The target is an HD subdomain metal-dependent phosphohydrolase from Streptosporangiaceae, with this sequence: MARAGSSDCSTIETSQDVPGRTLEVPQGPAFIVNRMGQAEWARELARTILEEPLPRRWAHSQGVAAKAESLVPILGEEADLLIAAAWLHDIGYAPDLVDTGFHPLDGARYLRDVVEADGRLCRLVAHHTCAVNEARNRDLFDALTSEFGQERPELVEALTYCDMTTGPDGVPLDVTERLAEIHSRYGPEHLVSRSITASTPYILSAVRTVQAALEQSQTA

The starting binder is a nanobody, numbered sequentially along its chain: QVQLQESGGGLVQAGGSLRLSCAASGIISKKDLLAWYRQTPGKQRERIAIIFGPEFAIYVDSVKGRFTISRDDAKNTMYLQMNSLIPEDTAVYYCNLVETKGGKNSPFWGRGTQVTVSS

Backbone model:
Amino acid sequence: MARAGSSDCSTIETSQDVPGRTLEVPQGPAFIVNRMGQAEWARELARTILEEPLPRRWAHSQGVAAKAESLVPILGEEADLLIAAAWLHDIGYAPDLVDTGFHPLDGARYLRDVVEADGRLCRLVAHHTCAVNEARNRDLFDALTSEFGQERPELVEALTYCDMTTGPDGVPLDVTERLAEIHSRYGPEHLVSRSITASTPYILSAVRTVQAALEQSQTA
Amino acid sequence: QVQLQESGGGLVQAGGSLRLSCAASGIISKKDLLAWYRQTPGKQRERIAIIFGPEFAIYVDSVKGRFTISRDDAKNTMYLQMNSLIPEDTAVYYCNLVETKGGKNSPFWGRGTQVTVSS
Repeated sequence: MARAGSSDCSTIETSQDVPGRTLEVPQGPAFIVNRMGQAEWARELARTILEEPLPRRWAHSQGVAAKAESLVPILGEEADLLIAAAWLHDIGYAPDLVDTGFHPLDGARYLRDVVEADGRLCRLVAHHTCAVNEARNRDLFDALTSEFGQERPELVEALTYCDMTTGPDGVPLDVTERLAEIHSRYGPEHLVSRSITASTPYILSAVRTVQAALEQSQTA
Repeated sequence: QVQLQESGGGLVQAGGSLRLSCAASGIISKKDLLAWYRQTPGKQRERIAIIFGPEFAIYVDSVKGRFTISRDDAKNTMYLQMNSLIPEDTAVYYCNLVETKGGKNSPFWGRGTQVTVSS
């Protein structure tokens, strides 16, 4: 069990989105949120959802978004999408959004079904920080992977880097200290800790890859 | 169960203004997504404006700069201020509220109000 899935965080074959559960009323042509401004509305949506009920998650999301802004030199035009995903990655923890109790899925479904956000943004939120390994431990793997494809590996790695080098209060943190913090918070037997253990090889590789790319961009 | 009632529609000359109101029978949470849709004859209903939180709004290009969505939580009412109207704005306008609670997204719709813009 699980061993087969631990190294597959970014290698899921299915990349097609499956239409989510639609609202009861017919909808017109796709409502397109301005792609040039995704980060701004994502910040305000995240604030609306998180700031009051979960102020610590709001602080964390601010830190992850700030880290994502530091990646502009290596992501160029894709940085706006990453920053939006950073702001929104944890909205599924908000009490009103909780459905399955698995925040990557609950958050992504809200973005897809209520906000009608860009599919790439929904995919990044759905799969953030190797969500498939936690999905397996929650019996939600089929739901996650059938509904949301994976985004470009570079963006998935970048979001993982941002999330895993930012502490729960939004302060920058080394990935090793971040991993230790998660295990301390949940305890070794909790499904989150087991999921993070399975995800650690990918997480360390993603952080190393992004750090190397940043160093290269600075030695031009 | 939230009921929504639009008002303020009618006939207006091109270049004119209208203000639509949408009164809710229950409390509108700041976390609810509020929207205006419109439907022209022979076409599907389209979302033209959304507002979330106290003031952040997004519009389709065809109405940006002319229409303003707003909310008054004390009155449980949402508004659409429509300026510089053109005949292409002729449609039935619907207010929409999506309540998200316990992970369920419950859409509520008004019955619609006709806006007719004459040349």

The site is largely helical. On the target, Trp41 and Leu45 meet the nanobody's CDR2, Asp96 and Tyr110 meet CDR3, and Val114 and Val115 meet CDR1. All structures and binding effects here are computed from modelled interfaces, not measured. Each variant mutates the baseline, the best nanobody so far. Mutated residues always belong to the nanobody, and their partners to the target.

The first variant changes Gly53 to Tyr, Thr100 to His and Gly103 to His. Gly53 grazes target Thr48, Thr100 packs against Leu97 and Tyr110, and Gly103 hydrogen-bonds, backbone to backbone, with Asp96 and Val98. How does it bind compared with the baseline?

Prediction: Far more weakly, with no reliable pose. The new rings may crowd the interface.

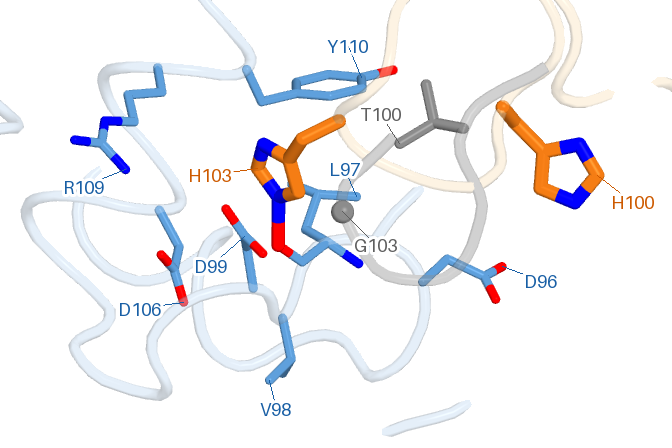
Gly103 to His and Thr100 to His near target Asp96, Leu97 and Tyr110, with old side chains gray, new ones orange and target residues blue. Dashes in these pictures mark polar contacts in a single prediction; some don't hold up in repeat predictions, and the text doesn't count them.

Take Phe52 to Trp, Phe56 to Gly and Lys101 to Met. The phenylalanines cover target Trp41 and its neighbours, while Lys101 brushes Asp96. Does this cost any binding?

Prediction: Yes, a great deal, and placement becomes uncertain. Removing one ring and enlarging the other probably spoils their fit.

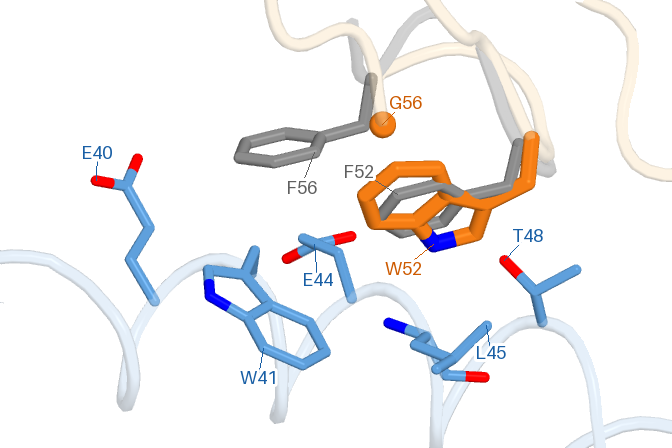
Phe52 to Trp and Phe56 to Gly, overlaid on the baseline pose by target Trp41 and Glu44.

Leu33 rests on target Val114 and Val115, Ile58 rests on Trp41, and Gly102 bonds to Asp96's backbone. Do Leu33 to Tyr, Ile58 to Leu and Gly102 to Ala make a stronger binder?

Prediction: No, a much weaker one, without a dependable pose. Tyrosine may be too large beside the valines.

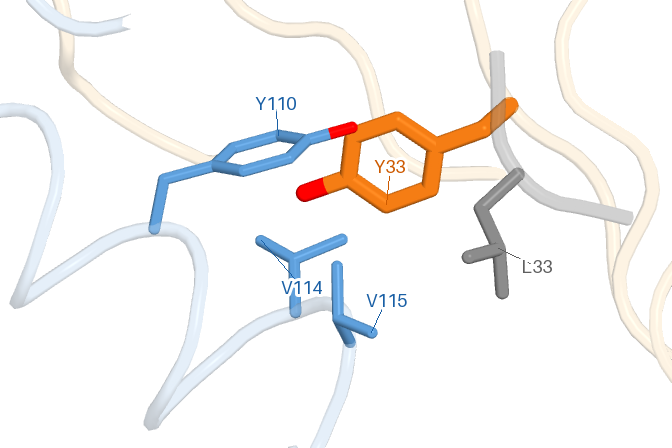
Leu33 to Tyr beside target Tyr110, Val114 and Val115.

Next come Phe52 to Leu, Tyr59 to Leu and Gly103 to Met. Phe52 touches target Trp41, Glu44 and Leu45, Gly103 follows the Asp96 loop, and Tyr59 has no regular partner. Does binding go down?

Prediction: Yes, sharply, and no clear pose emerges. Leucine lacks the aromatic face, and methionine may obstruct the backbone pairing.

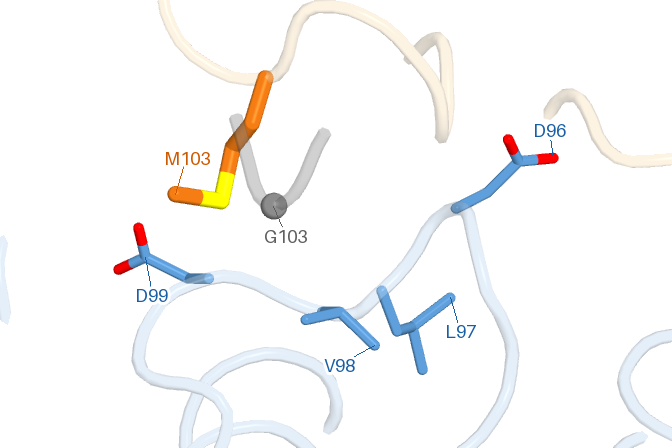
Gly103 to Met, overlaid on the baseline pose by target Asp96 and Val98.

Phe56 lies against target Glu40, Trp41 and Glu44, Thr100 meets Leu97 and Tyr110, and Tyr59 is free. Do Phe56 to Lys, Tyr59 to Glu and Thr100 to Tyr loosen the hold?

Prediction: Yes, greatly, leaving no trustworthy pose. Lysine could complement the glutamates, but perhaps cannot replace ring packing.

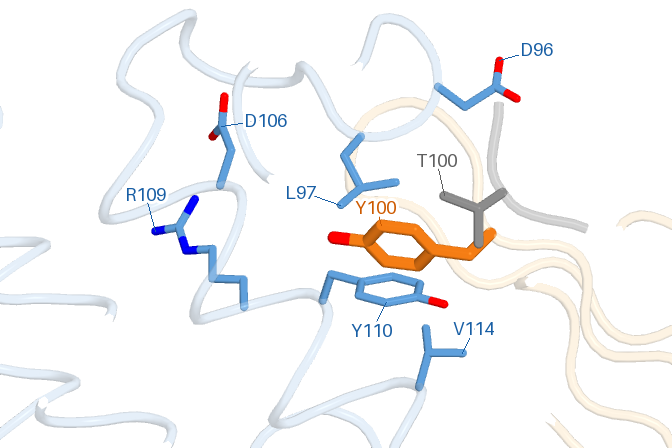
Thr100 to Tyr near target Leu97 and Tyr110.

Consider Ile50 to Leu, Gly53 to Pro and Gly103 to Phe, whose old residues meet target Phe31, Thr48 and the Asp96 loop respectively. Does binding weaken or strengthen?

Prediction: It weakens, and the nanobody shifts. Pro53 reaches target Glu44, but Leu50 leaves Phe31 and Phe103 only skims the loop. Losing the backbone bonds from positions 102 and 103 probably hurts.

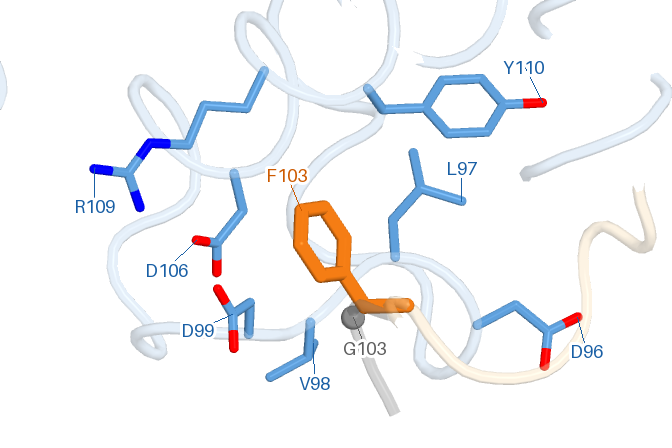
Gly103 to Phe by target Asp96, Leu97 and Val98.

Leu33 and Asn105 both touch target Val114, and Ile50 touches Phe31. With Leu33 to Ser, Ile50 to Pro and Asn105 to Glu, how does binding compare?

Prediction: It is far weaker, with no convincing pose. Serine offers little hydrophobic surface, and proline may distort its strand.

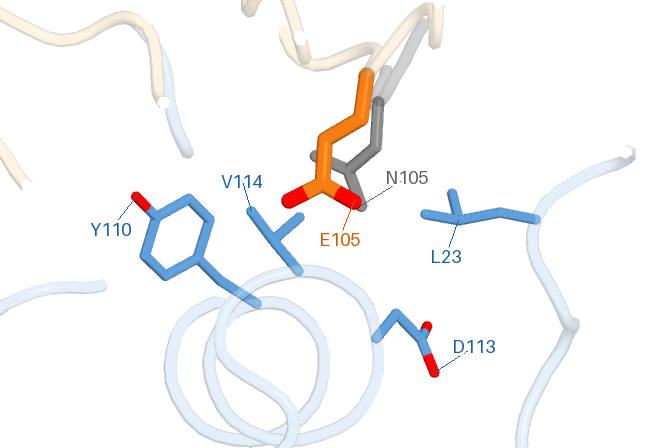
Asn105 to Glu, overlaid on the baseline pose by target Asp113 and Val114.

Now try Phe56 to Leu, Val98 to Arg and Gly103 to Arg. These positions contact target Trp41, Val114 and the Asp96 loop respectively. Is there a cost?

Prediction: Yes, a large one, and the pose is unresolved. Long, charged arginines seem ill suited to snug positions.

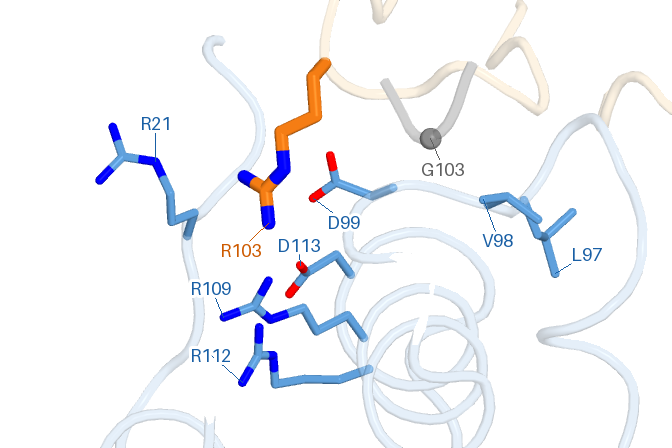
Gly103 to Arg, overlaid on the baseline pose by target Val98 and Asp99.

Ile50 packs against target Phe31, Phe52 against Trp41 and Leu45, and Gly103 pairs with Asp96. Is a variant with Ile50 to Val, Phe52 to Gln and Gly103 to Asp stronger?

Prediction: No, far weaker, with no settled pose. Glutamine gives up hydrophobic packing, and the acidic loop may repel aspartate.

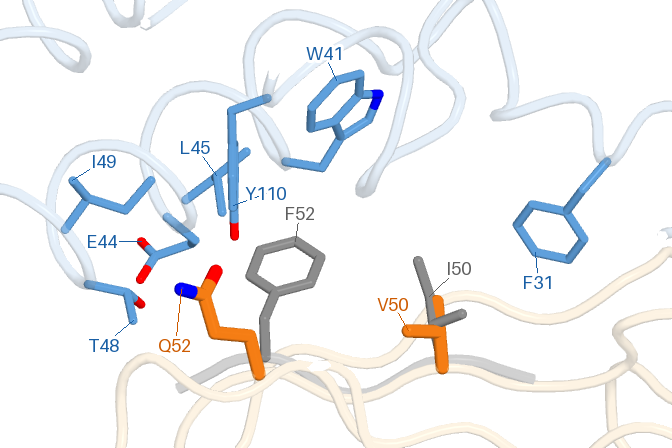
Phe52 to Gln and Ile50 to Val, overlaid on the baseline pose by target Phe31, Trp41 and Leu45.

Here we change Phe52 to Pro, Val98 to Leu and Pro107 to Thr. Phe52 covers target Trp41, Val98 meets Val114, and Pro107 grazes Glu24. Does binding fall?

Prediction: Yes, steeply, and placement is again unreliable. Proline probably cannot fill the ring's space.

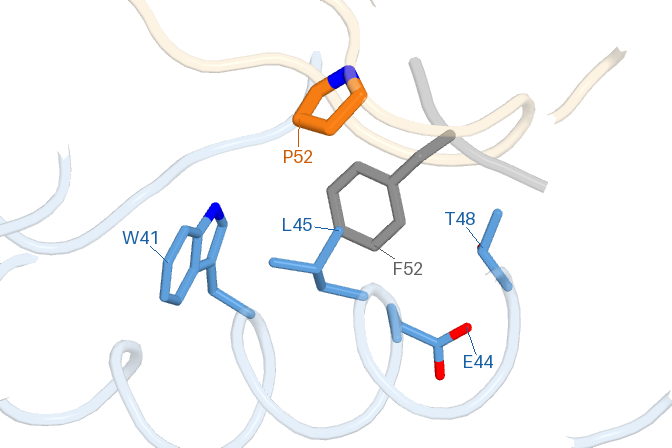
Phe52 to Pro facing target Trp41, Glu44 and Leu45.

Lys31 forms a salt bridge with target Asp96, Gly102 bonds to that residue's backbone, and Glu99 has no steady partner. Do Lys31 to Thr, Glu99 to Arg and Gly102 to Ser reduce the hold?

Prediction: No, it becomes firmer, and this is the new baseline. Thr31 packs against target Thr48, Ser102 keeps the backbone bond, and Phe52 trades Glu44 for Val115. Arg99 finds no partner, though its charge may suit this acidic site. No mutation can be credited alone.

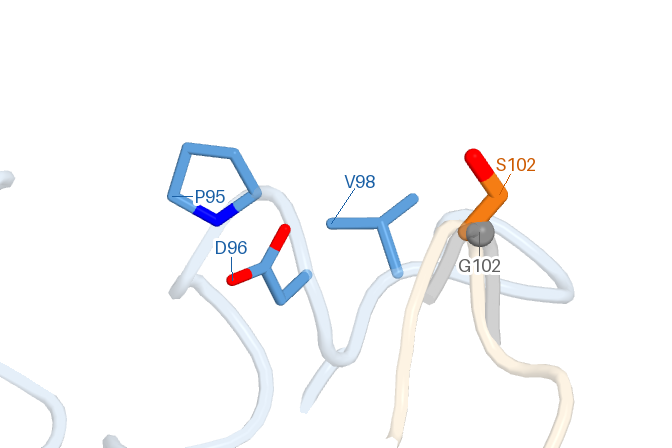
Gly102 to Ser beside target Pro95, Asp96 and Val98.

From there, take Leu33 to Asp, Phe56 to Tyr and Ile58 to Leu. Leu33 covers the target's valine pair, and the others touch Trp41. Is binding weakened or strengthened?

Prediction: Greatly weakened, with no credible pose. Burying aspartate against valines is a likely penalty.

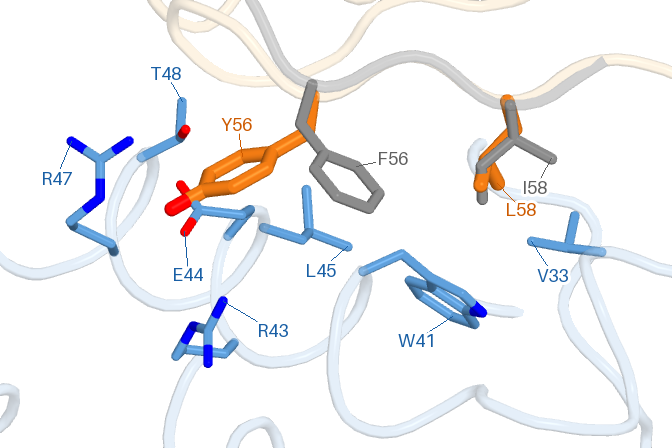
Phe56 to Tyr and Ile58 to Leu, overlaid on the baseline pose by target Trp41 and Glu44.

Ile58 touches target Trp41, Asn105 touches Val114, and Pro107 now has no lasting contact. How do Ile58 to Leu, Asn105 to His and Pro107 to Phe compare?

Prediction: Binding is about the same, so the baseline stays. Leu58 adds target Phe31 and Val33, His105 adds Tyr110, and Phe107 brushes Asp113 and Val114. More contact brings no evident gain, but Leu58 seems unlikely to explain the earlier losses alone.

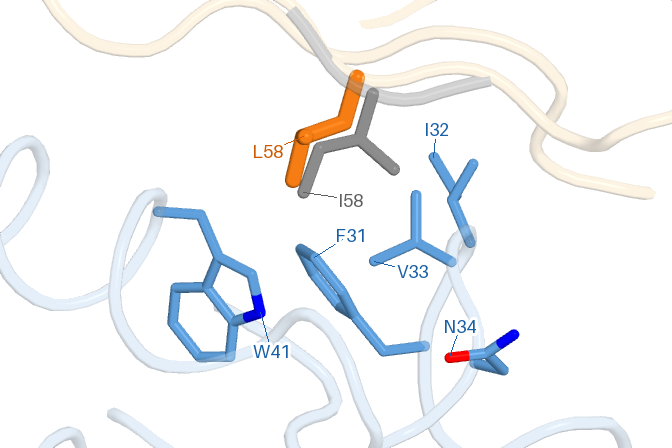
Ile58 to Leu among target Phe31, Val33 and Trp41.

Consider Lys30 to His, Glu55 to Asp and Val98 to Ala. Lys30 grazes target Thr48, Glu55 is free, and Val98 packs against Val114. Do they cost binding?

Prediction: Yes, heavily. His30 packs against target Thr48 and Ala98 still reaches Val114, but the pose moves. Nanobody Ser29 and Thr31 now bond to Asp96, apparently a poor exchange for Ser102's backbone bond and some phenylalanine packing.

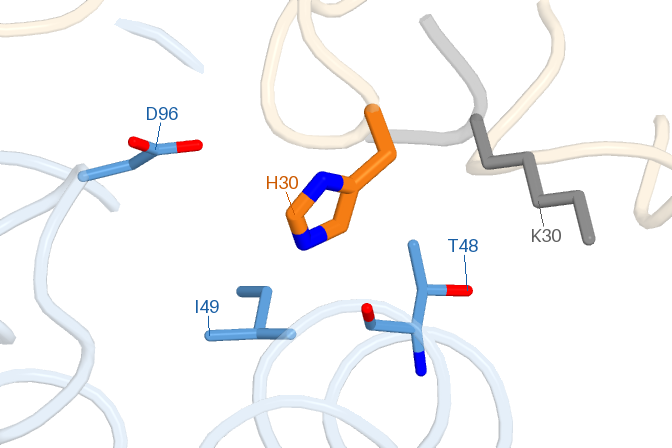
Lys30 to His near target Thr48 and Asp96.

Val98 meets target Val114, Thr100 meets Leu97 and Tyr110, and Gly103 pairs with the Asp96 loop. Do Val98 to Ile, Thr100 to Leu and Gly103 to Tyr bind more strongly?

Prediction: No, far more weakly. Ile98 keeps target Val114, Leu100 reaches Ile49, and Tyr103 packs widely and bonds to Leu97's backbone. Yet the added bulk seems to displace the nanobody: Leu33 leaves the valines, and Arg47 loses its hydrogen bond to target Val115.

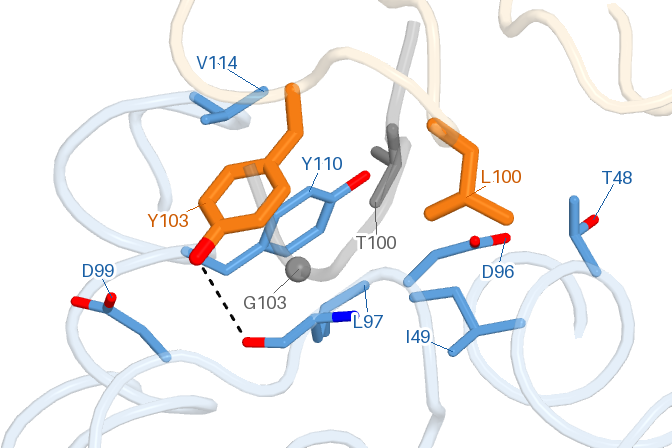
Gly103 to Tyr and Thr100 to Leu near target Leu97 and Tyr110, with the old binder overlaid on the new pose.

Try Phe52 to Met, Phe56 to Lys and Ser102 to Met. The rings share target Trp41, and Ser102 bonds to Asp96. Does binding drop?

Prediction: Yes, severely, with no well-defined pose. Flexible chains probably replace the flat rings poorly.

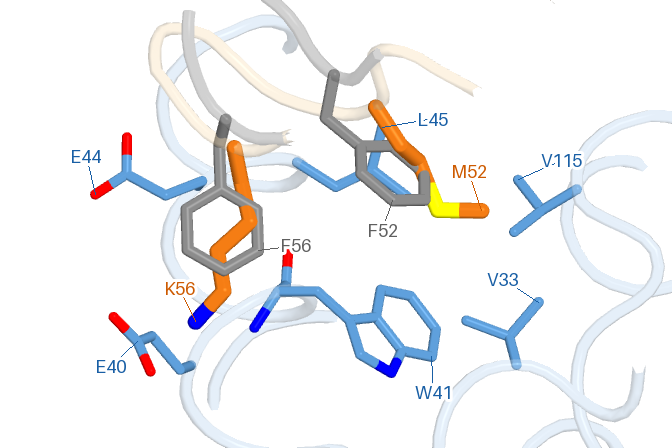
Phe52 to Met and Phe56 to Lys, overlaid on the baseline pose by target Trp41 and Leu45.

Asn105 touches target Val114, while Ala57 and Ser106 lack steady partners. Do Ala57 to Gly, Asn105 to His and Ser106 to Tyr loosen the hold?

Prediction: No, it tightens, giving a new baseline. His105 adds target Tyr110, although nanobody Arg47 stops packing against Glu116. Gly57 and Tyr106 make no steady contact. Since His105 also appears in the variant that stays level, contacts alone do not explain the gain.

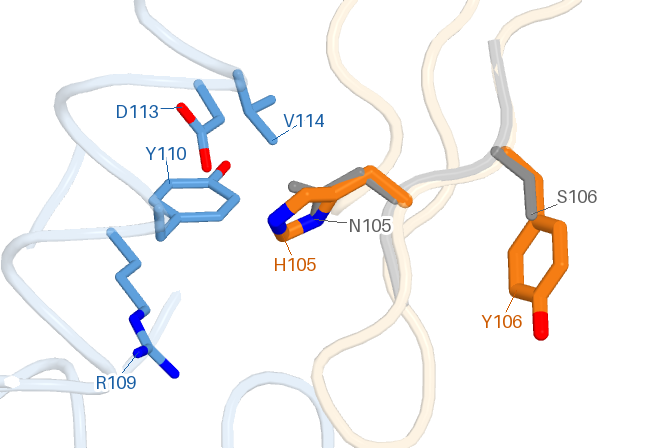
Asn105 to His and Ser106 to Tyr near target Tyr110 and Val114.

Take Leu33 to Val, Phe56 to Tyr and Ile58 to Thr. Leu33 spans target Val114 and Val115, and the others rest on Trp41. Does binding weaken or strengthen?

Prediction: It weakens greatly. Val33 loses target Val115, Tyr56 exchanges the glutamates for Met36, and Thr58 hardly reaches Trp41. Thinner hydrophobic packing is a plausible cause.

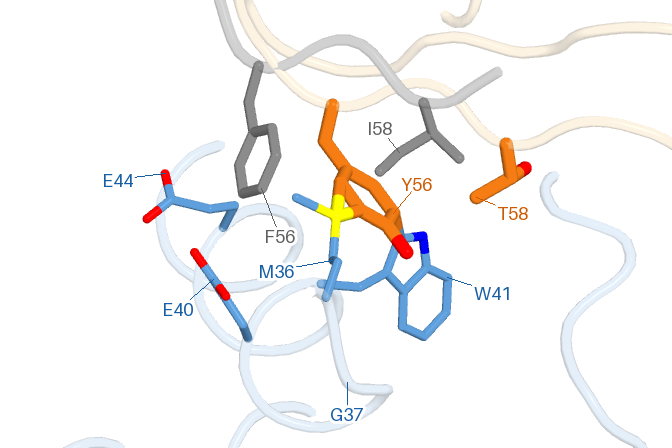
Phe56 to Tyr and Ile58 to Thr by target Met36 and Trp41.

The best design carries Lys31 to Thr, Ala57 to Gly, Glu99 to Arg, Gly102 to Ser, Asn105 to His and Ser106 to Tyr. It has a confident modelled interface and is predicted to bind far better than the start: QVQLQESGGGLVQAGGSLRLSCAASGIISKTDLLAWYRQTPGKQRERIAIIFGPEFGIYVDSVKGRFTISRDDAKNTMYLQMNSLIPEDTAVYYCNLVRTKSGKHYPFWGRGTQVTVSS

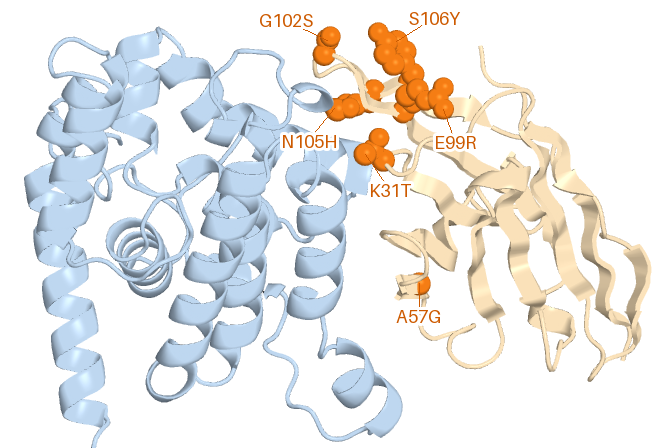
The final complex, target pale blue and nanobody pale orange, with changed side chains as orange spheres.

What does this target want? With the caution that mutations always come in groups, the predictions favor nanobody Phe52 and Phe56 around target Trp41, supported by isoleucine or leucine at 58. They favor Leu33 and Val98 against target Val114, with Arg47 bonding to Val115's backbone.

In CDR3, they favor compact Thr100, small Ser102 and bare Gly103, which let the backbone pair with the target's Asp96 loop, and they accommodate His105 against target Tyr110. In CDR1, the final model has Thr31 on target Thr48 and Lys30 in a salt bridge with target Glu52. The predictions discourage replacing either phenylalanine, changing Leu33, or adding bulk at 100 and 103, even when it brings new contacts.